Substitutions in a nanobody directed at a bacterial toxin

The nanobody covered a largely hydrophobic patch of β-strands on its target, a toxin from candidate-phyla bacteria, together with adjoining loops and the N-terminal segment. All structures and effects described here were predicted, and none was measured.

Target sequence: MGYSINFNVEKNQLLKESRGICFDDVINALERHMLVGNVGHPKQSKYPNQALFLIEIEAYIYVVPYVINKEKKEIYLKTVFPSRKYTKLYRRKE

Starting nanobody, numbered sequentially along the chain: ELQLVESGGGLVQAGGSLTVSCAASGRTISRFLLGWSRQAPGKERELVAGISTRGNTNYADSVKGRFTISRDNAKNTLYLQMNSLKPEDTAMYYCAALPGSIYPELLLILKGYWGQGTQVTVSG

In silico complex, binder last:
């Protein structure tokens, strides 16, 4: 469909070094049906027009804030972090 | 896993009506953004209609006013009512599902769940 998934390359490296997971892992998870939720950001006043991907990687849920731009056909990933709250709420049954 | 199976396609004369259905199994559809896409020979797949978990609908301009999407979570089924059909509506129609509640365009962008399609042919 012509959409690109973009992110800050320097941030990607910092995430890999500091958290052991980065935007490349997020993109791989999205391609492997590991998306478990796609919701508006709960703090819209502070983060207007942001949404969250909720993805499962190795039995843990990661939260991925992103923005979408229909005119540029772009999904821009802001960061990625693990969440105990969402892991408890969204963990897929085996 | 979620499985989707379309039915109800067929041959119909221009100006006619047809309903296609999508039966879901394996999981309930209540927490999925759902939609219909179509693909005609030689063309890219396009989103025709979407319906959110809350029932909010959206339509491509080419079908607005003629097509109606609906969902029945109790029957685990998605529908597309197509009225005033035109030869350009001829396509394979696919139902789709994506976890979540926003941005129906993501149905075509992200790896979600898809059926194998049902053919709708409008002769004119």
């Amino acid at each position: 469909m012509g959409y690109s998934i973009n992110f800050n390359v320097e941030k990607n490296q910092l995430l890999k070094e500091s958290r052991g997971i980065c935007f490349d892992d997020v993109i791989n998870a999205l391609e492997r049906h590991m998306l478990v939720g796609n919701v508006g950001h709960p703090k819209q006043s502070k983060y207007p027009n942001q949404a969250l991907f909720l993805i499962e990687i190795e039995a843990y849920i990661y939260v991925v804030p992103y923005v979408i731009n229909k005119e540029k056909k772009e999904i821009y990933l802001k960061t990625v972090f693990p969440s105990r709250k969402y892991t408890k709420l969204y963990r897929r049954k085996e | 896993e979620l499985q989707l199976v379309e039915s109800g396609g067929g041959l119909v004369q221009a100006g006619g009506s047809l309903t296609v259905s999508c039966a879901a199994s394996g999981r309930t559809i209540s927490r999925f953004l759902l939609g219909w896409s179509r693909q005609a020979p030689g063309k890219e797949r396009e989103l025709v209609a979407g319906i959110s978990t809350r029932g909010n609908t959206n339509y491509a301009d080419s079908v607005k006013g003629r097509f109606t999407i609906s969902r029945d979570n109790a029957k685990n089924t998605l529908y597309l009512q197509m009225n005033s059909l035109k030869p350009e509506d001829t396509a394979m129609y696919y139902c789709a599902a994506l976890p979540g509640s926003i941005y129906p365009e993501l149905l075509l962008i992200l790896k979600g769940y898809w059926g194998q399609g049902t053919q709708v042919t409008v002769s004119g």

The starting interface was formed by CDR3. Binder L98 and P99 lay against target L35, while binder S101 and I102 made backbone hydrogen bonds with target N38. Further along the loop, Y103 rested on target Y66 and I68, E105 formed a salt bridge with target K70, and L108, I109 and L110 met target M1, Y3 and F53, respectively. Binder K111 and G112 adjoined target H33. Each design was made from, and compared with, the best binder so far, termed the parent. All substitutions were in the binder, and in CDR3 unless noted.

1. For the binder carrying I102→H, L106→Y and I109→Y, predicted association was strongly disfavored relative to the parent. I102 had lain against target N38 and V39, I109 against target Y3, and L106 loosely near target F53, Y66 and I68. The design could not be placed reliably, so crowding by the new rings remained a conjecture.

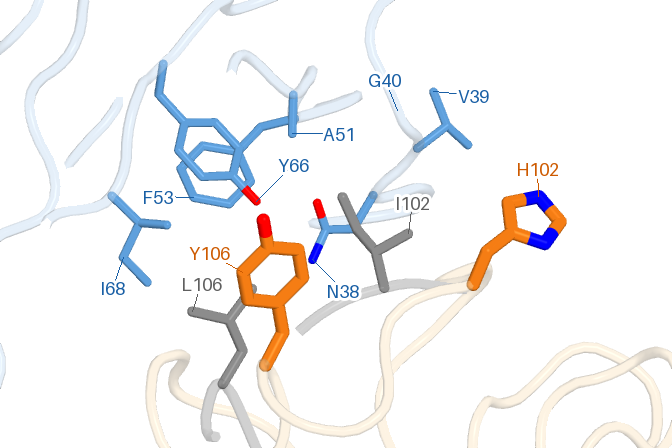
Binder I102→H and L106→Y (old side chains gray, new orange) with target N38, V39, F53, Y66 and I68 (blue). Here and below, any dashes link polar atoms that lie close in one sampled model; only those that persist from model to model count as bonds in the text.

2. The I102→E, I109→T form was predicted to perform worse than the parent. E102 kept the isoleucine's contacts with target N38 and V39 and reached G40, while T109 stayed on target Y3 and added a hydrogen bond to its backbone. These gains did not explain the decline, although partly burying a carboxylate may have been costly.

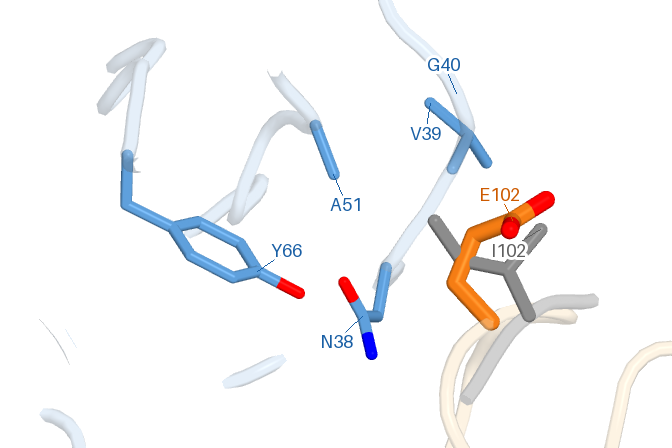
Binder I102→E with target N38, V39 and G40.

3. I102→S and K111→H gave what was expected to be a much poorer binder than the parent. S102 gained a hydrogen bond to the backbone of target G40 but lost contact with V39. H111 remained against target E31, exchanging packing on target H33 for a backbone hydrogen bond. The added polar bonds perhaps could not make up for the lost packing.

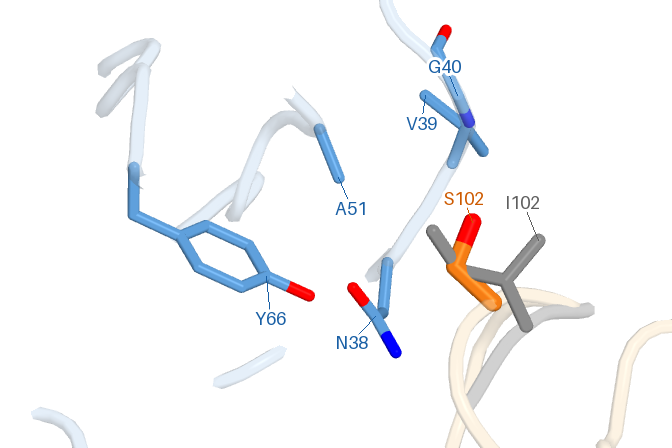
Binder I102→S with target N38, V39 and G40.

4. Applied to the parent, S101→R and Y103→W disfavored predicted binding. R101 preserved the main-chain hydrogen bond with target N38, and W103 added target N49 and K70 to the tyrosine's contacts with Y66 and I68. The wider reach of the larger ring gave no clue to the decline.

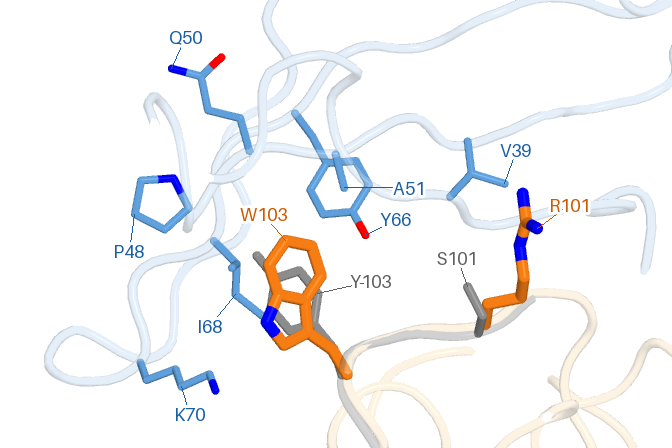
Binder Y103→W and S101→R with target V39, Y66, I68 and K70.

5. With Y103→F and G112→H, modelled association was less favorable than for the parent. F103 retained target Y66 and I68 and also met N49 and A51. H112 lost the glycine's backbone hydrogen bond to target H33, and binder K111 no longer rested on that histidine. Disruption there may have outweighed any benefit at position 103.

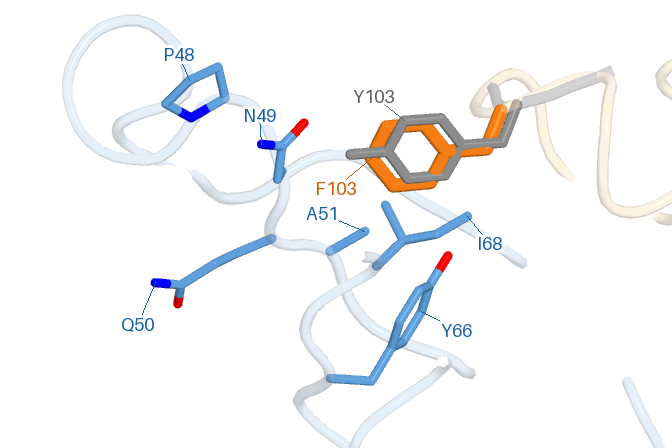
Binder Y103→F with target N49, A51, Y66 and I68.

6. The S101→I, E105→D, I109→L form was computed to perform far worse than the parent. No dependable binding mode emerged. The shorter aspartate might have weakened the salt bridge to target K70, but its effect could not be separated from those of the changes beside target N38 and Y3.

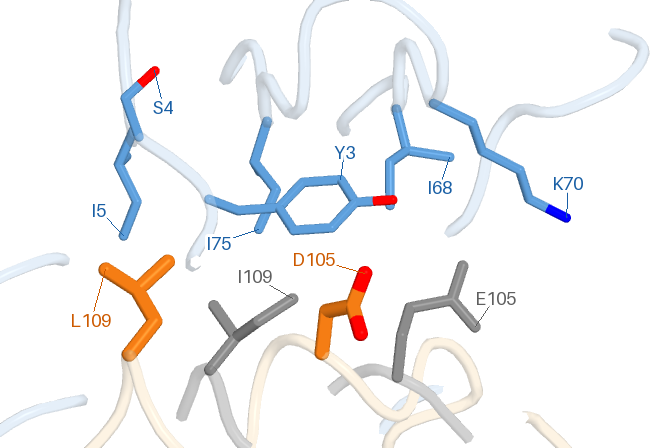
Binder I109→L and E105→D with target Y3, I68 and K70.

7. L98→T and G100→Y yielded a binder predicted to be much poorer than the parent. Its position on the target was uncertain. Threonine offered less nonpolar surface to target L35 than leucine had, and tyrosine may not have fitted where G100 passed close to target G37 and N38.

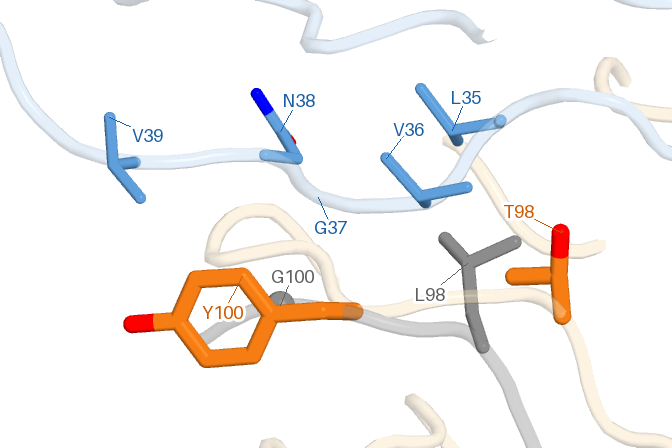
Binder G100→Y and L98→T with target L35, G37 and N38.

8. Together, L98→G, G100→A and Y103→S strongly disfavored modelled binding. No well-defined complex was obtained. The substitutions removed the leucine that had covered target L35 and the ring that had covered target Y66 and I68, making lost hydrophobic packing a plausible cause, though alanine may also have constrained the loop.

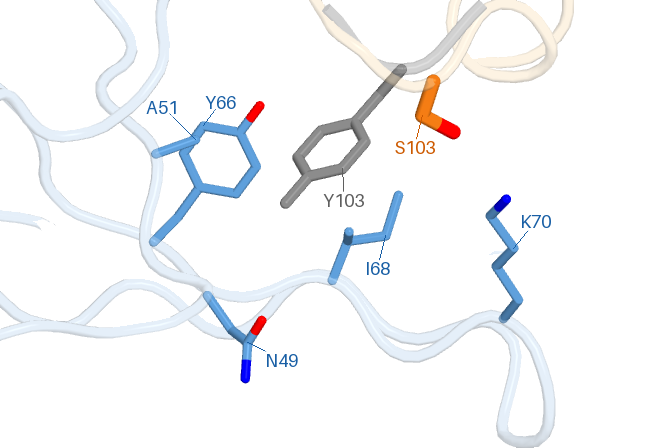
Binder Y103→S, superimposed on the parent's pose, with target Y66, I68 and K70.

9. For the binder carrying G100→N and S101→T, computed association was far less favorable than for the parent. Both positions had adjoined target N38, and the new contacts could not be assigned. Every replacement of G100 so far had coincided with uncertain placement, suggesting that the loop relied on glycine's small size or backbone freedom.

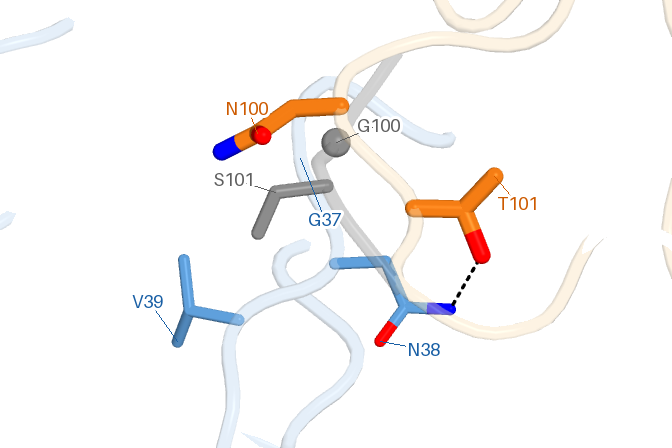
Binder G100→N and S101→T with target G37, N38 and V39.

10. The I102→Q, I109→Y, K111→Y form was expected to perform worse than the parent. Q102 kept target N38 and V39 and added G40. Y109 extended from target Y3 to G2, and Y111 reached target L30 while trading packing on H33 for a backbone hydrogen bond. The broader contacts did not account for the result.

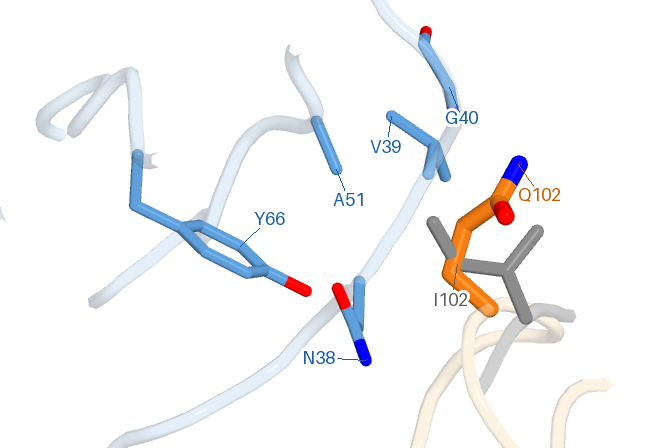
Binder I102→Q with target N38, V39 and G40.

11. G100→L, S101→E and L110→M produced a much poorer predicted binder than the parent. The design had no reliable orientation, as in the earlier designs lacking G100. Exchanging the leucine on target F53 for a more flexible methionine, or placing glutamate beside target N38, could also have contributed.

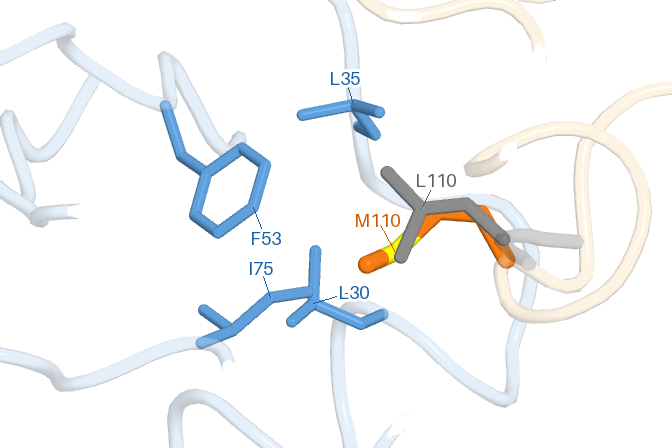
Binder L110→M with target L30, L35, F53 and I75.

12. Applied to the parent, S101→D, Y103→F and I109→S favored predicted binding. D101 kept the main-chain bond with target N38, and F103 added target N49, A51 and K70 to Y66 and I68. S109 lay against target G2 and Y3 and hydrogen-bonded to the Y3 backbone. Binder E105 also gained contact with target Y3, as did binder L106 with target Y3 and I68. The small serine may have let the loop settle closer, although no substitution was isolated. This design became the parent.

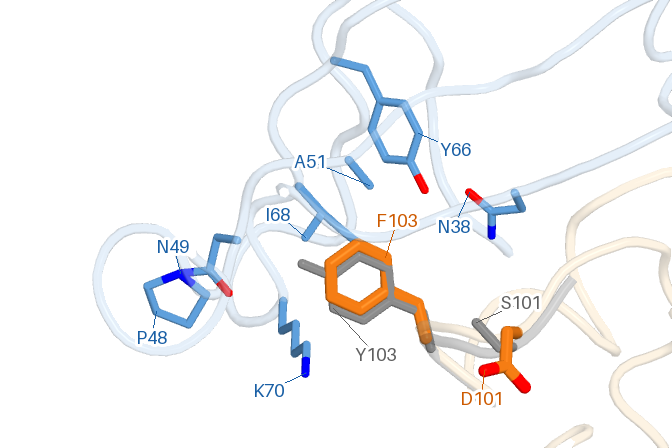
Binder Y103→F and S101→D with target N38, N49, A51, Y66, I68 and K70.

13. With I102→D, S109→I and K111→R, modelled association was strongly disfavored relative to the new parent. D102 kept a backbone hydrogen bond to target N38 but lost the packing on N38, V39 and G40. I109 gave up target G2 and the bond to Y3, and binder E105 and L106 also lost target Y3. These losses apparently outweighed a new salt bridge between R111 and target E31.

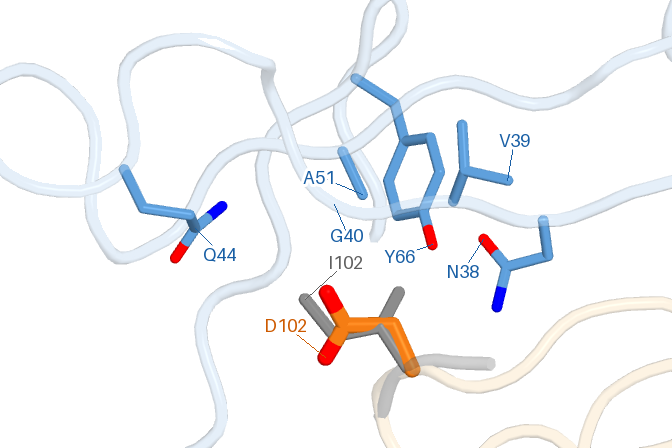
Binder I102→D with target N38, V39 and G40.

14. The F103→L, L110→Y, Y113→N form was predicted to perform far worse than the parent. Its contacts could not be established. Aromatic rings had been removed from beside target Y66 and I68 (position 103) and target H33 (position 113), and one introduced where leucine had met target F53. Either lost packing or crowding could have been responsible.

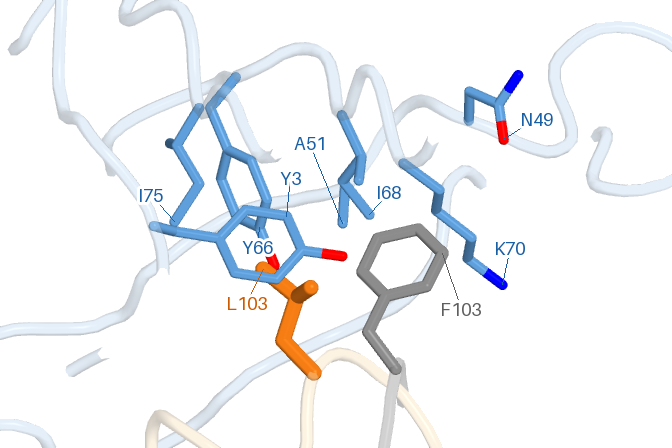
Binder F103→L with target A51, Y66, I68 and K70.

15. S52→D in CDR2, with L108→N and G112→S, gave a binder expected to be better than the parent. Positions 52 and 108 had no persistent target contact in either design. S112 lost the glycine's backbone hydrogen bond to target H33, but binder K111 gained one. This exchange did not clearly explain the improvement. All three substitutions were carried forward.

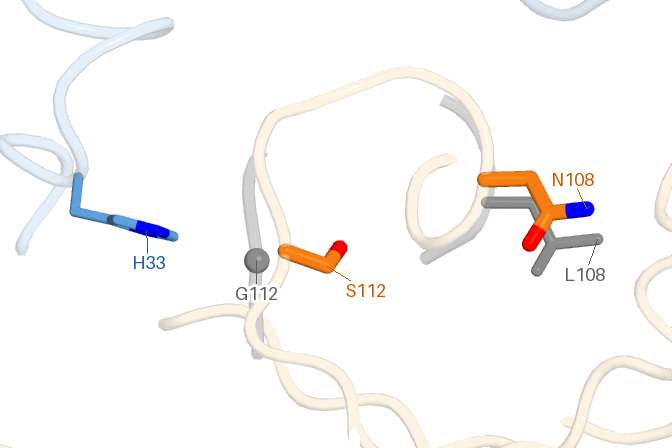
Binder G112→S and L108→N with target H33.

16. Introduced into that parent, L33→V in CDR1 and R54→G in CDR2 favored computed binding. Binder L33 had only grazed target N38, and V33, R54 and G54 made no lasting contact with the target. The contacts thus offered no explanation, and any effect may have been indirect. This design became the parent.

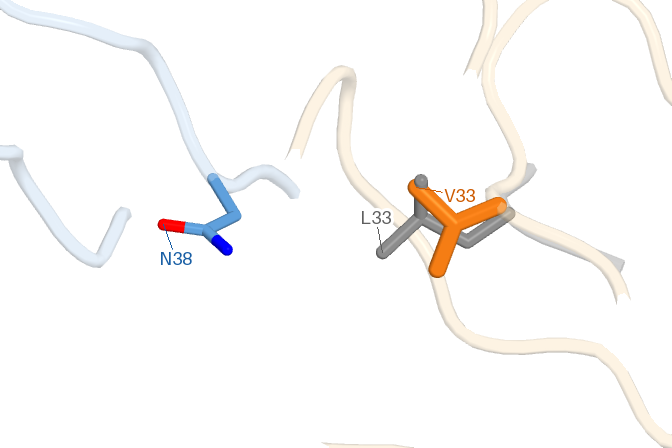
Binder L33→V with target N38.

17. For the binder carrying R31→A in CDR1 and L106→Q, predicted association was strongly disfavored relative to the parent. A31 removed a positive charge near target K93, which would ordinarily relieve repulsion. Q106 hydrogen-bonded to target N38 and Y66 and kept I68, but lost the leucine's contacts with Y3 and I75. Binder I102 also lost its bond to target N38, and F103 its contact with target Y66. A polar amide in this hydrophobic site was the likelier cause.

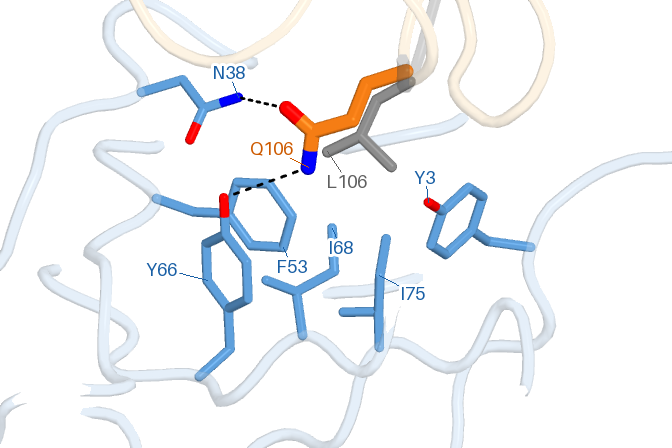
Binder L106→Q with target Y3, N38, Y66, I68 and I75.

Design 16 was the best overall and was predicted to bind far better than the starting nanobody, with a confidently modelled interface. It carried L33→V, S52→D, R54→G, S101→D, Y103→F, L108→N, I109→S and G112→S.

Final sequence: ELQLVESGGGLVQAGGSLTVSCAASGRTISRFVLGWSRQAPGKERELVAGIDTGGNTNYADSVKGRFTISRDNAKNTLYLQMNSLKPEDTAMYYCAALPGDIFPELLNSLKSYWGQGTQVTVSG

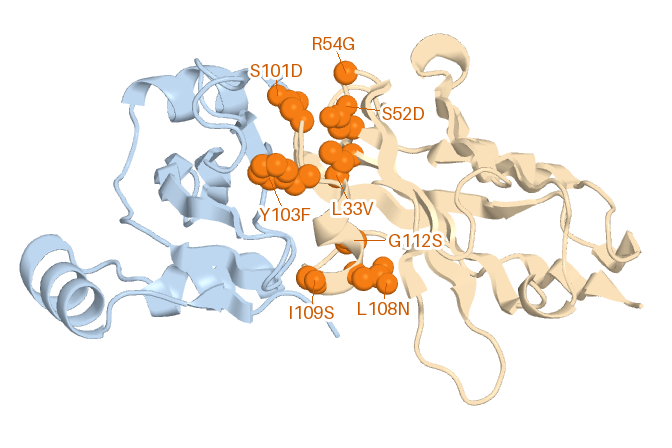
The final complex, with the target pale blue, the binder pale orange and side chains differing from the start as orange spheres.

Against this target, the predictions favored a CDR3 that laid hydrophobic side chains across the strands and neighboring loops: L98 and P99 on target L35, I102 along target N38 and G40, an aromatic F103 on target Y66 and I68, L106 among target Y3, I68 and I75, and L110 on target F53. Polar interactions complemented them, namely backbone hydrogen bonds from binder 101 and 102 to target N38 and the salt bridge from E105 to target K70. The preferred combination also had aspartate at 101, a small hydrogen-bonding serine at 109 beside target Y3, and K111 and Y113 against target H33.

The predictions disfavored designs that replaced binder G100, put polar or charged residues at 102 or 106, shortened L98, exchanged L110 or removed the ring at 103. Because substitutions always came in groups, these preferences were inferred from combinations. Additional hydrogen bonds or salt bridges did not rescue designs that gave up hydrophobic packing at the center of the interface.